Engineer: The target is a deuterostome ADP-ribosylarginine hydrolase: MDCTVDHYTTGMLLSAAGDALGYRNQLWEYNQSGPAIHQELQELGGLKNIKVELPDWPVSDDTVLHLATAEALATAKDGEELLHEVAFRYVEGMKDMEGRKPGPSSILGISQLRPGTEGGYRVPYNPEATGCGAAMRSMCIGLRYPHPNQLSSLVGVAVETGRMTHSHPIGFLGAVASALFTAYAVQRRPITTWGLGLLEEACPVAKTFVQSTRYAVTETERDWDYFTEKWKWYLDLRALSSGTGPVNWPDNYGPAERDEAYKSFSLSGWAGRSGHDAPMIALDALLGAGSDWEELMSRAGFHGGDSDSTAVIACCCWGLIHGIDEVPLYNYKNLEYRDRLESVAQKLYVLSH

The starting design is a 92-residue minibinder: RDEAEELLEKMKELLDKMKELLDDPDFDKDGFKEFKELAQEIYKLILEFVKILSDGDDDEDSREFRRQLIEIVREIWEVIREFRRRQRKKRQ

Folding the sequences together gives this model.
């Protein structure tokens, strides 16, 4: 089934809807229990009865920065001109962060950007910048460069825009993963192949690309291995190391069990908070949910970790694959920034097709 | 300039209050609530500070303020990370 402009629109819309649902205006951010979140969801009348709209269901910093990336790409600029445009839009986006809780690496990185100045899209290497803040904003790069012969462009843009805030390879390879999985969704590549593709196709290109920039090469080489080693571990866990199914699932994998599994994916016990595990949880959710939107949200958006960040990735890919027909209308009808999301998706479709 | 210095002083004051809450080994659900409210307030101040820096000229004063922002944000984040770590221990 060929990817259409309606699929692009759905991907951008559902990414933001997943953001708002996982975030719930900061309320679920402090709830470390997937079962408790599901209980609260039931008390609200279930997912079908949630009207995602202001003031109770804003998008978070994830969508603000995802839109900034997408709208920069939609200018059709390339090379350093694109990187300066992205940097400019990240700086402007920080003015729209009240109530949205951007992470420290995003705050620190963006505060050091100097768009328009030579080299101003680069910030000093930060060995603590391992968070998911680059991954959560990078799906649109896969919409812009979706074809297999565009892999080098996809990887280069994901690395450079990721390093504006997340210069540690855990952080910026998360951006590569989010962009890559989105491109794979556009290509209709079987989901069981995505993790192996990340390790064998995209990561080597990213490593060579960083070397070619001559920026933070020594630091990046020192810190490189955790991301790929943890992804190999995950692929072994799910029996996906050969790029084929069937997926190896635990016998019992409900919300409580997923909380524990997602913690085991994490860097330090905060599931989905790092660049490596936000796309990993998103992929795990995509593999398990099939075409069921409620099941996708249960797995990707209603867990005790950084649930809006895993949801933005999973929901973008899910919308690209399955379209919007099964999604309750009020989960997206009055979504904050809906018009911008639809407009930028259409522009990215034109630029990529 | 004076606005940026005032915001930095307010951030340091809130950070000290957050640290005092963490140093209380017996703080309870009221202490957790107070910590969360302080965290929300300090986020507002950080965002206001960033806005002042982005609207101002790129001169020596603004570069010094960026350096100070970097230091205080790292310190605030360490305090928030420790708070979340202690919440996990208490649930066990």
């Amino acid at each position: 089934m060929d990817c259409t402009v309606d699929h692009y629109t759905t991907g951008m819309l559902l990414s933001a809807a997943g953001d708002a649902l996982g975030y719930r205006n900061q309320l679920w951010e402090y709830n470390q229990s997937g079962p408790a979140i599901h209980q609260e969801l039931q008390e609200l009348g279930g997912l079908k009865n949630i009207k995602v709209e202001l003031p109770d269901w804003p998008v978070s910093d994830d969508t603000v920065l995802h839109l900034a990336t997408a709208e920069a790409l939609a200018t059709a600029k390339d090379g350093e001109e694109l990187l300066h445009e992205v940097a400019f839009r990240y700086v402007e986006g920080m003015k729209d962060m009240e109530g949205r809780k951007p992470g420290p690496s995003s705050i620190l990185g963006i505060s050091q950007l100097r768009p328009g100045t030579e080299g101003g899209y680069r910030v000093p290497y930060n060995p603590e910048a391992t968070g998911c803040g680059a991954a959560m904003r990078s799906m649109c790069i896969g919409l812009r460069y979706p074809h297999p012969n565009q892999l080098s462009s996809l990887v280069g843009v994901a690395v450079e825009t990721g390093r504006m805030t997340h210069s540690h390879p855990i952080g910026f390879l998360g951006a590569v993963a989010s962009a890559l999985f989105t491109a794979y969704a556009v290509q209709r590549r079987p989901i069981t192949t995505w993790g192996l593709g990340l390790l064998e196709e995209a990561c080597p290109v990213a490593k060579t690309f960083v070397q070619s920039t001559r920026y933070a090469v020594t630091e990046t080489e020192r810190d490189w291995d955790y991301f790929t080693e943890k992804w190999k571990w995950y692929l072994d866990l799910r029996a996906l190391s050969s790029g084929t199914g069937p997926v190896n699932w635990p016998d019992n994998y409900g919300p409580a069990e997923r909380d524990e599994a997602y913690k085991s994916f994490s860097l330090s016990g905060w599931a989905g908070r790092s660049g490596h595990d936000a796309p990993m949880i998103a992929l795990d959710a995509l593999l398990g949910a099939g075409s069921d939107w409620e099941e996708l949200m249960s797995r990707a958006g209603f867990h005790g970790g950084d649930s809006d960040s895993t949801a933005v990735i999973a929901c973008c890919c899910w919308g690209l694959i399955h379209g919007i027909d099964e999604v309750p209308l009020y989960n997206y009808k009055n979504l904050e920034y809906r018009d911008r999301l639809e407009s930028v998706a259409q522009k990215l479709y034109v630029l990529s097709h | 300039r004076d606005e940026a210095e005032e915001l930095l002083e307010k951030m340091k004051e809130l950070l000290d209050k957050m640290k005092e809450l963490l140093d209380d080994p017996d703080f309870d659900k009221d202490g957790f609530k107070e910590f969360k409210e302080l965290a929300q307030e300090i986020y507002k101040l950080i965002l206001e500070f960033v806005k002042i820096l982005s609207d101002g000229d790129d001169d020596e004063d603004s570069r010094e303020f960026r350096r100070q922002l970097i230091e205080i944000v790292r310190e605030i984040w360490e305090v928030i990370r420790e708070f979340r770590r202690r919440q996990r221990k208490k649930r066990q």

How does it sit?

Analyst: All structures and binding outcomes here are computed estimates, not measurements. The binder uses its second and third helices. Its Ile46, Leu47, Ile70 and Val73 cover a nonpolar patch formed by target Met97, Pro104, Ile107 and Leu108. Binder Tyr43 lies along target Lys101, Trp77 and Arg84 reach target Trp270, and Asp55 forms a salt bridge with target Lys95.

Engineer: What happens with Trp77 to Leu?

Analyst: Predicted binding is much weaker, with no reliable pose. The tryptophan spans target Pro104, Trp270 and Arg273, and leucine is probably too small to replace its broad ring. The starting design remains the parent sequence.

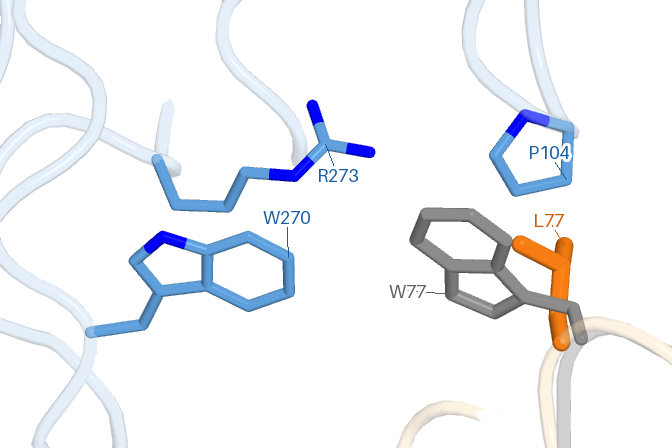
Trp77 to Leu, overlaid on the parent pose near target Pro104, Trp270 and Arg273, with the old side chain gray, the new one orange and target residues blue. Each close-up shows one of several predicted models, with close polar atoms joined by dashes; some don't hold up in repeat predictions, and the text doesn't count them.

Engineer: And Tyr43 to Gln with Leu47 to Tyr?

Analyst: This pair also gives much weaker predicted binding and is dropped. In the parent sequence, Tyr43 rests against target Lys101 and Leu47 against target Met97. The variant has no trustworthy pose, so losing one ring or crowding in another could each be responsible.

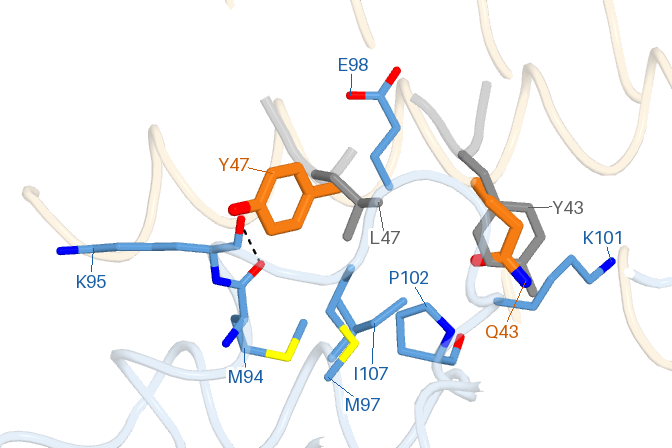
Tyr43 to Gln and Leu47 to Tyr, near target Met97, Lys101 and Pro102.

Engineer: What about Lys51 to Ile and Arg88 to Phe?

Analyst: Predicted binding is stronger, and both mutations enter the parent sequence. Lys51 has no stable partner, whereas isoleucine lies against target Lys95. Arg88 only grazes target Gln32 and Ser268, while phenylalanine meets target Lys263. Binder Val50 also gains target Met94. Nonpolar groups plausibly suit the hydrocarbon stems of those lysines, though neither mutation can take the credit alone.

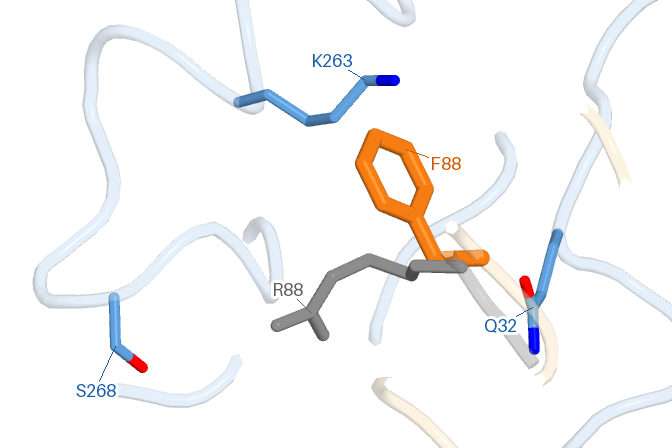
Arg88 to Phe, near target Gln32, Lys263 and Ser268.

Engineer: How do Arg84 to Glu and Gln87 to Glu fare?

Analyst: They weaken predicted binding and are not kept. Position 84 trades contact with target Gln32 and Trp270 for a salt bridge to target Arg273, while position 87 loses its light touch on Gln32. The pose shifts, and binder Asp55 loses its salt bridge. The new charge pair apparently cannot make up for what is given away.

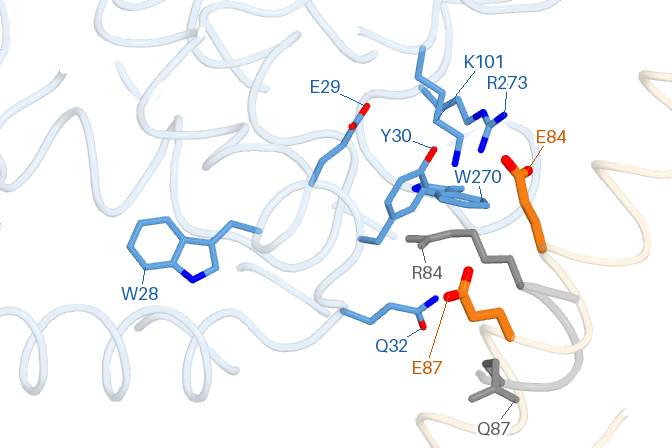
Arg84 to Glu and Gln87 to Glu, near target Gln32, Trp270 and Arg273.

Engineer: Suppose the step is Lys44 to Phe, Phe83 to Tyr and Arg84 to His.

Analyst: Binding is predicted to be far weaker, so the parent sequence stands. Beforehand, Lys44 brushes target Glu98, Phe83 has no regular partner, and Arg84 contacts target Gln32 and Trp270. Histidine may lack arginine's reach, but without a dependable pose the cause stays open.

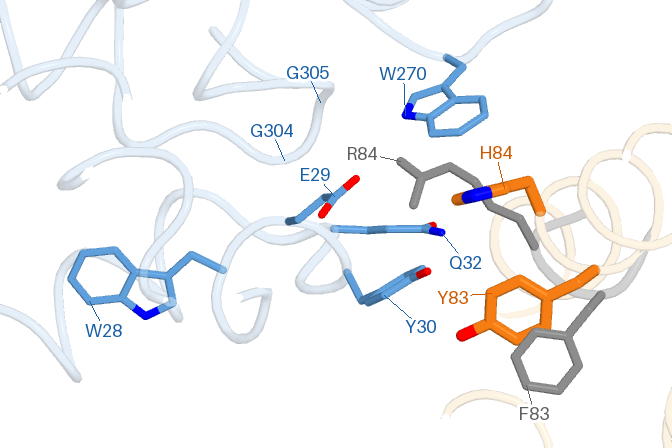
Arg84 to His and Phe83 to Tyr, near target Tyr30, Gln32 and Trp270.

Engineer: What do Asp58 to Tyr and Arg63 to Glu do?

Analyst: Predicted binding is essentially unchanged, and neither is adopted. In the binder's loop, tyrosine leans on target Arg114, which aspartate only skims. Glu63 forms a salt bridge to that same arginine, where Arg63 has no steady contact. The added contacts don't explain the flat result.

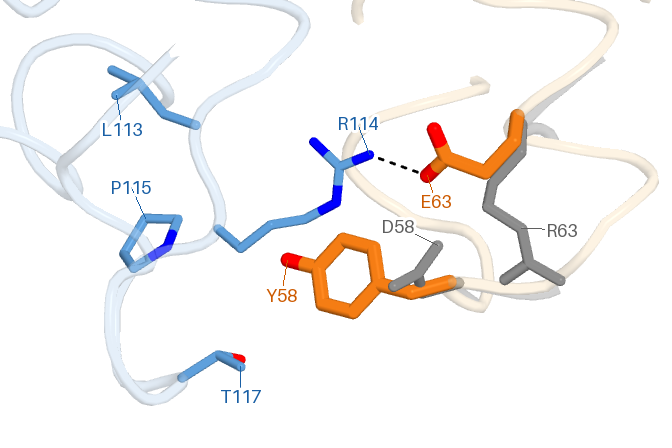
Asp58 to Tyr and Arg63 to Glu, near target Leu113, Arg114 and Pro115.

Engineer: And Ala39 to Glu on its own?

Analyst: That strengthens predicted binding and joins the parent sequence. Alanine makes no lasting contact from this spot on the second helix, but glutamate reaches target Lys101 for a salt bridge. Binder Lys44 also pairs with target Glu98. Complementary charges beside the nonpolar patch likely account for the gain.

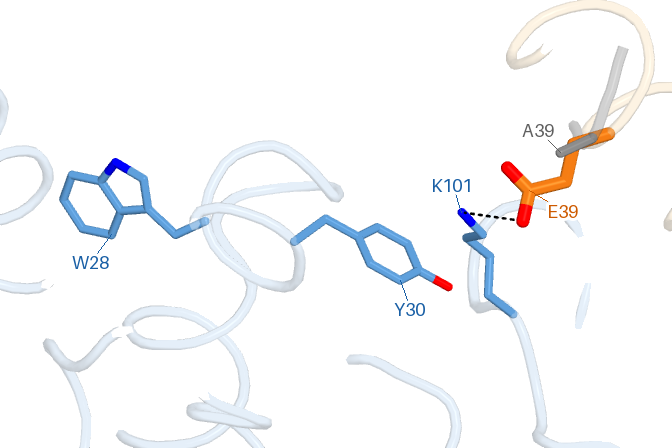
Ala39 to Glu, near target Trp28, Tyr30 and Lys101.

Engineer: What about Tyr43 to Trp?

Analyst: Predicted binding becomes much weaker, so tyrosine stays. It fits against target Lys101 and Pro102 and hydrogen-bonds to the Pro102 backbone. Tryptophan yields no credible pose, suggesting that a bulkier ring with a differently placed donor cannot reproduce that fit.

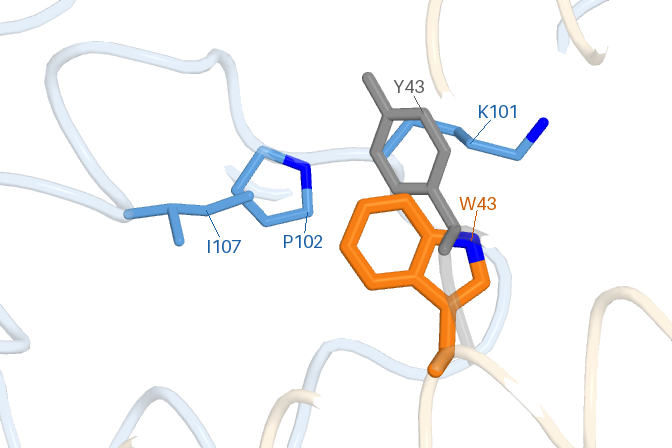
Tyr43 to Trp, near target Lys101, Pro102 and Ile107.

Engineer: How about Ile51 to Val with Arg84 to Glu?

Analyst: The prediction is weaker binding, and both are set aside. Valine preserves the contact with target Lys95. Glu84 keeps target Tyr30 and again pairs with Arg273, but gives up Gln32 and Trp270. Two setbacks sharing Glu84 suggest that arginine's long reach matters more than this salt bridge, although neither isolates it.

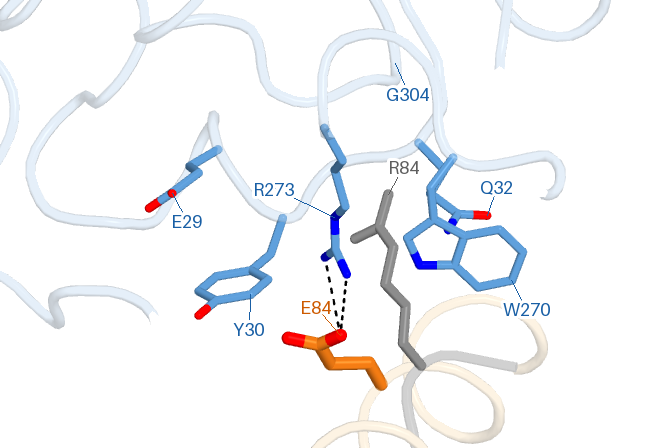
Arg84 to Glu, near target Tyr30, Gln32, Trp270 and Arg273.

Engineer: And Leu47 to Ile with Arg91 to Trp?

Analyst: Stronger binding is predicted, and both are carried forward. Leu47 contacts target Met97, while isoleucine adds Met94 and Pro102. Position 91 swaps a hydrogen bond to target Asn31 for a glancing contact with Tyr30. A better nonpolar fit at 47 is the likelier explanation, but the mutations come together.

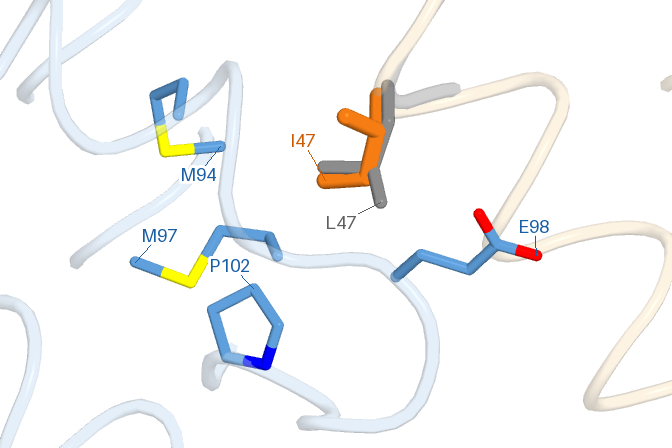
Leu47 to Ile, near target Met94, Met97 and Pro102.

Engineer: What comes of Glu39 to Asp, Ile51 to Arg and Val73 to Pro?

Analyst: Predicted binding is far weaker, and all three are discarded. Aspartate retains the salt bridge to target Lys101 and a hydrogen bond to Tyr30, but packs less against that ring. Arg51 loses target Lys95, perhaps through charge repulsion. Pro73 keeps target Pro104 and exchanges Leu108 for Ile107, and proline may also distort the third helix.

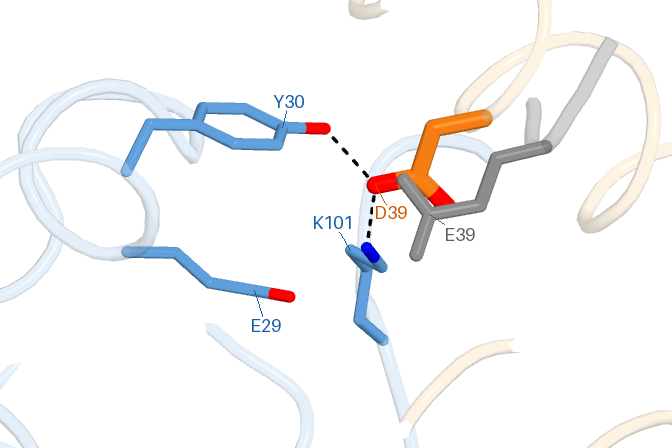
Glu39 to Asp, near target Glu29, Tyr30 and Lys101.

Engineer: What about Ile51 to Leu and Ile80 to Val?

Analyst: These make predicted binding much weaker, leaving the parent sequence as it is. Leucine still meets target Lys95, and position 80 loses only a faint contact with target Tyr30. Binder Val50 also leaves target Met94, and Glu39 packs less against Tyr30. Such small changes don't fully explain so large a drop.

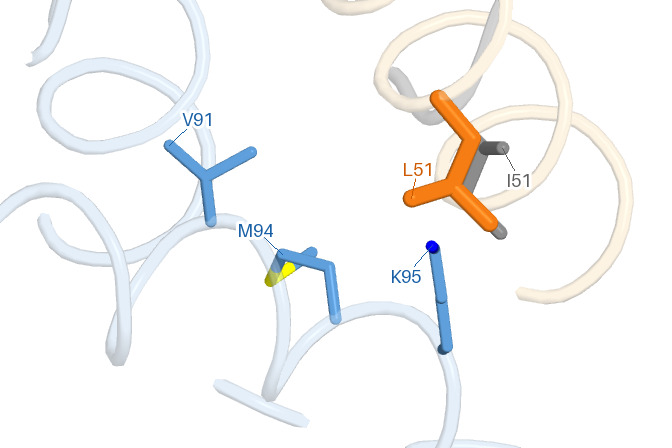
Ile51 to Leu, near target Val91, Met94 and Lys95.

Engineer: And Tyr43 to Arg with Val73 to Ile?

Analyst: Much weaker binding is predicted, so neither is retained. Arginine keeps the backbone hydrogen bond to target Pro102 but stops packing against it, and puts positive charge beside target Lys101. Ile73 adds target Ile107 to valine's contacts with Pro104 and Leu108. Position 43 is the likelier cause, since glutamine and tryptophan there also accompany large losses.

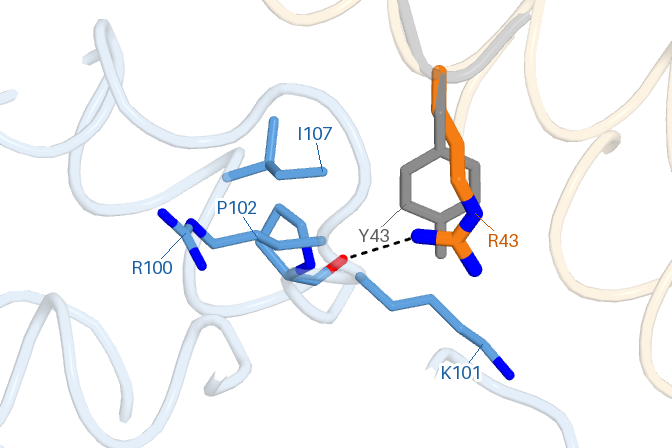
Tyr43 to Arg, near target Lys101, Pro102 and Ile107.

Engineer: How does a step with Gln40 to Asn, Asp58 to Tyr and Glu78 to Phe turn out?

Analyst: Predicted binding is stronger, and the parent sequence takes all three. Tyr58 replaces aspartate's slight contact by lying against target Arg114 and hydrogen-bonding to the backbone of target Leu113. Asn40 brushes target Lys101 as well as Gln26, and position 78 has no consistent partner before or after. Tyr58 makes the clearest new contacts, but it brings no gain when paired with Glu63, so its companions may matter.

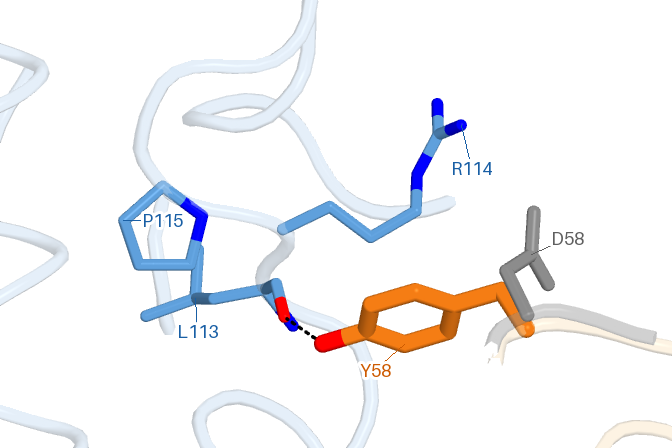
Asp58 to Tyr, near target Leu113, Arg114 and Pro115.

Engineer: And Lys44 to Asn, Arg63 to Glu and Ile70 to Val?

Analyst: Together they weaken predicted binding and are left out. Asparagine loses the salt bridge to target Glu98, Glu63 gains only a passing contact with target Arg114, and valine still meets target Leu108. The lost charge pair is a plausible cause, though the smaller side chain at 70 may contribute.

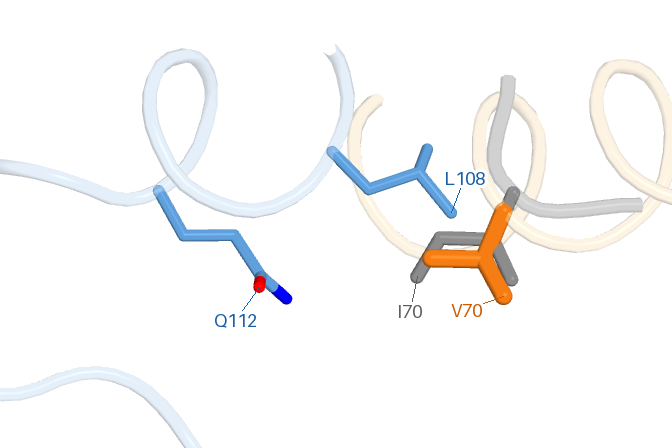
Ile70 to Val, near target Leu108 and Gln112.

Engineer: Which design comes out best overall?

Analyst: The one carrying Ala39 to Glu, Gln40 to Asn, Leu47 to Ile, Lys51 to Ile, Asp58 to Tyr, Glu78 to Phe, Arg88 to Phe and Arg91 to Trp. Its modelled interface is confident, and its predicted binding is much stronger than at the start.

Its sequence is: RDEAEELLEKMKELLDKMKELLDDPDFDKDGFKEFKELENEIYKLIIEFVIILSDGDYDEDSREFRRQLIEIVREIWFVIREFRRRQFKKWQ

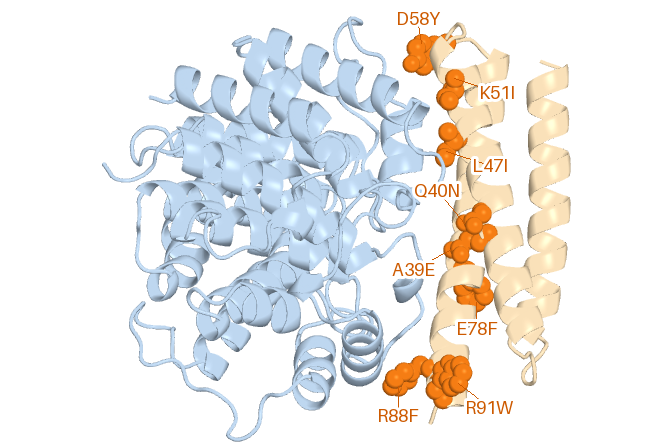
The final complex, with the target pale blue, the binder pale orange and side chains that differ from the start as orange spheres.

Engineer: So what does this target want from a binder?

Analyst: The predictions favor a close-fitting aliphatic center, with binder Ile46, Ile47, Val50, Ile51, Ile70 and Val73 covering target Met94, Met97, Pro104, Ile107 and Leu108. Single mutations give the clearest support to three binder positions: tyrosine at 43 against target Lys101 and Pro102, tryptophan at 77 over target Pro104, and glutamate at 39 paired with target Lys101.

Combined mutations lend less certain support to binder Lys44 opposite target Glu98, Tyr58 beside target Arg114, and Arg84 across target Tyr30, Gln32 and Trp270. The predictions argue against replacing Tyr43, shrinking Trp77, adding positive charge beside the target's lysines, putting proline in the binder's third helix, or trading Arg84's broad contact for one salt bridge.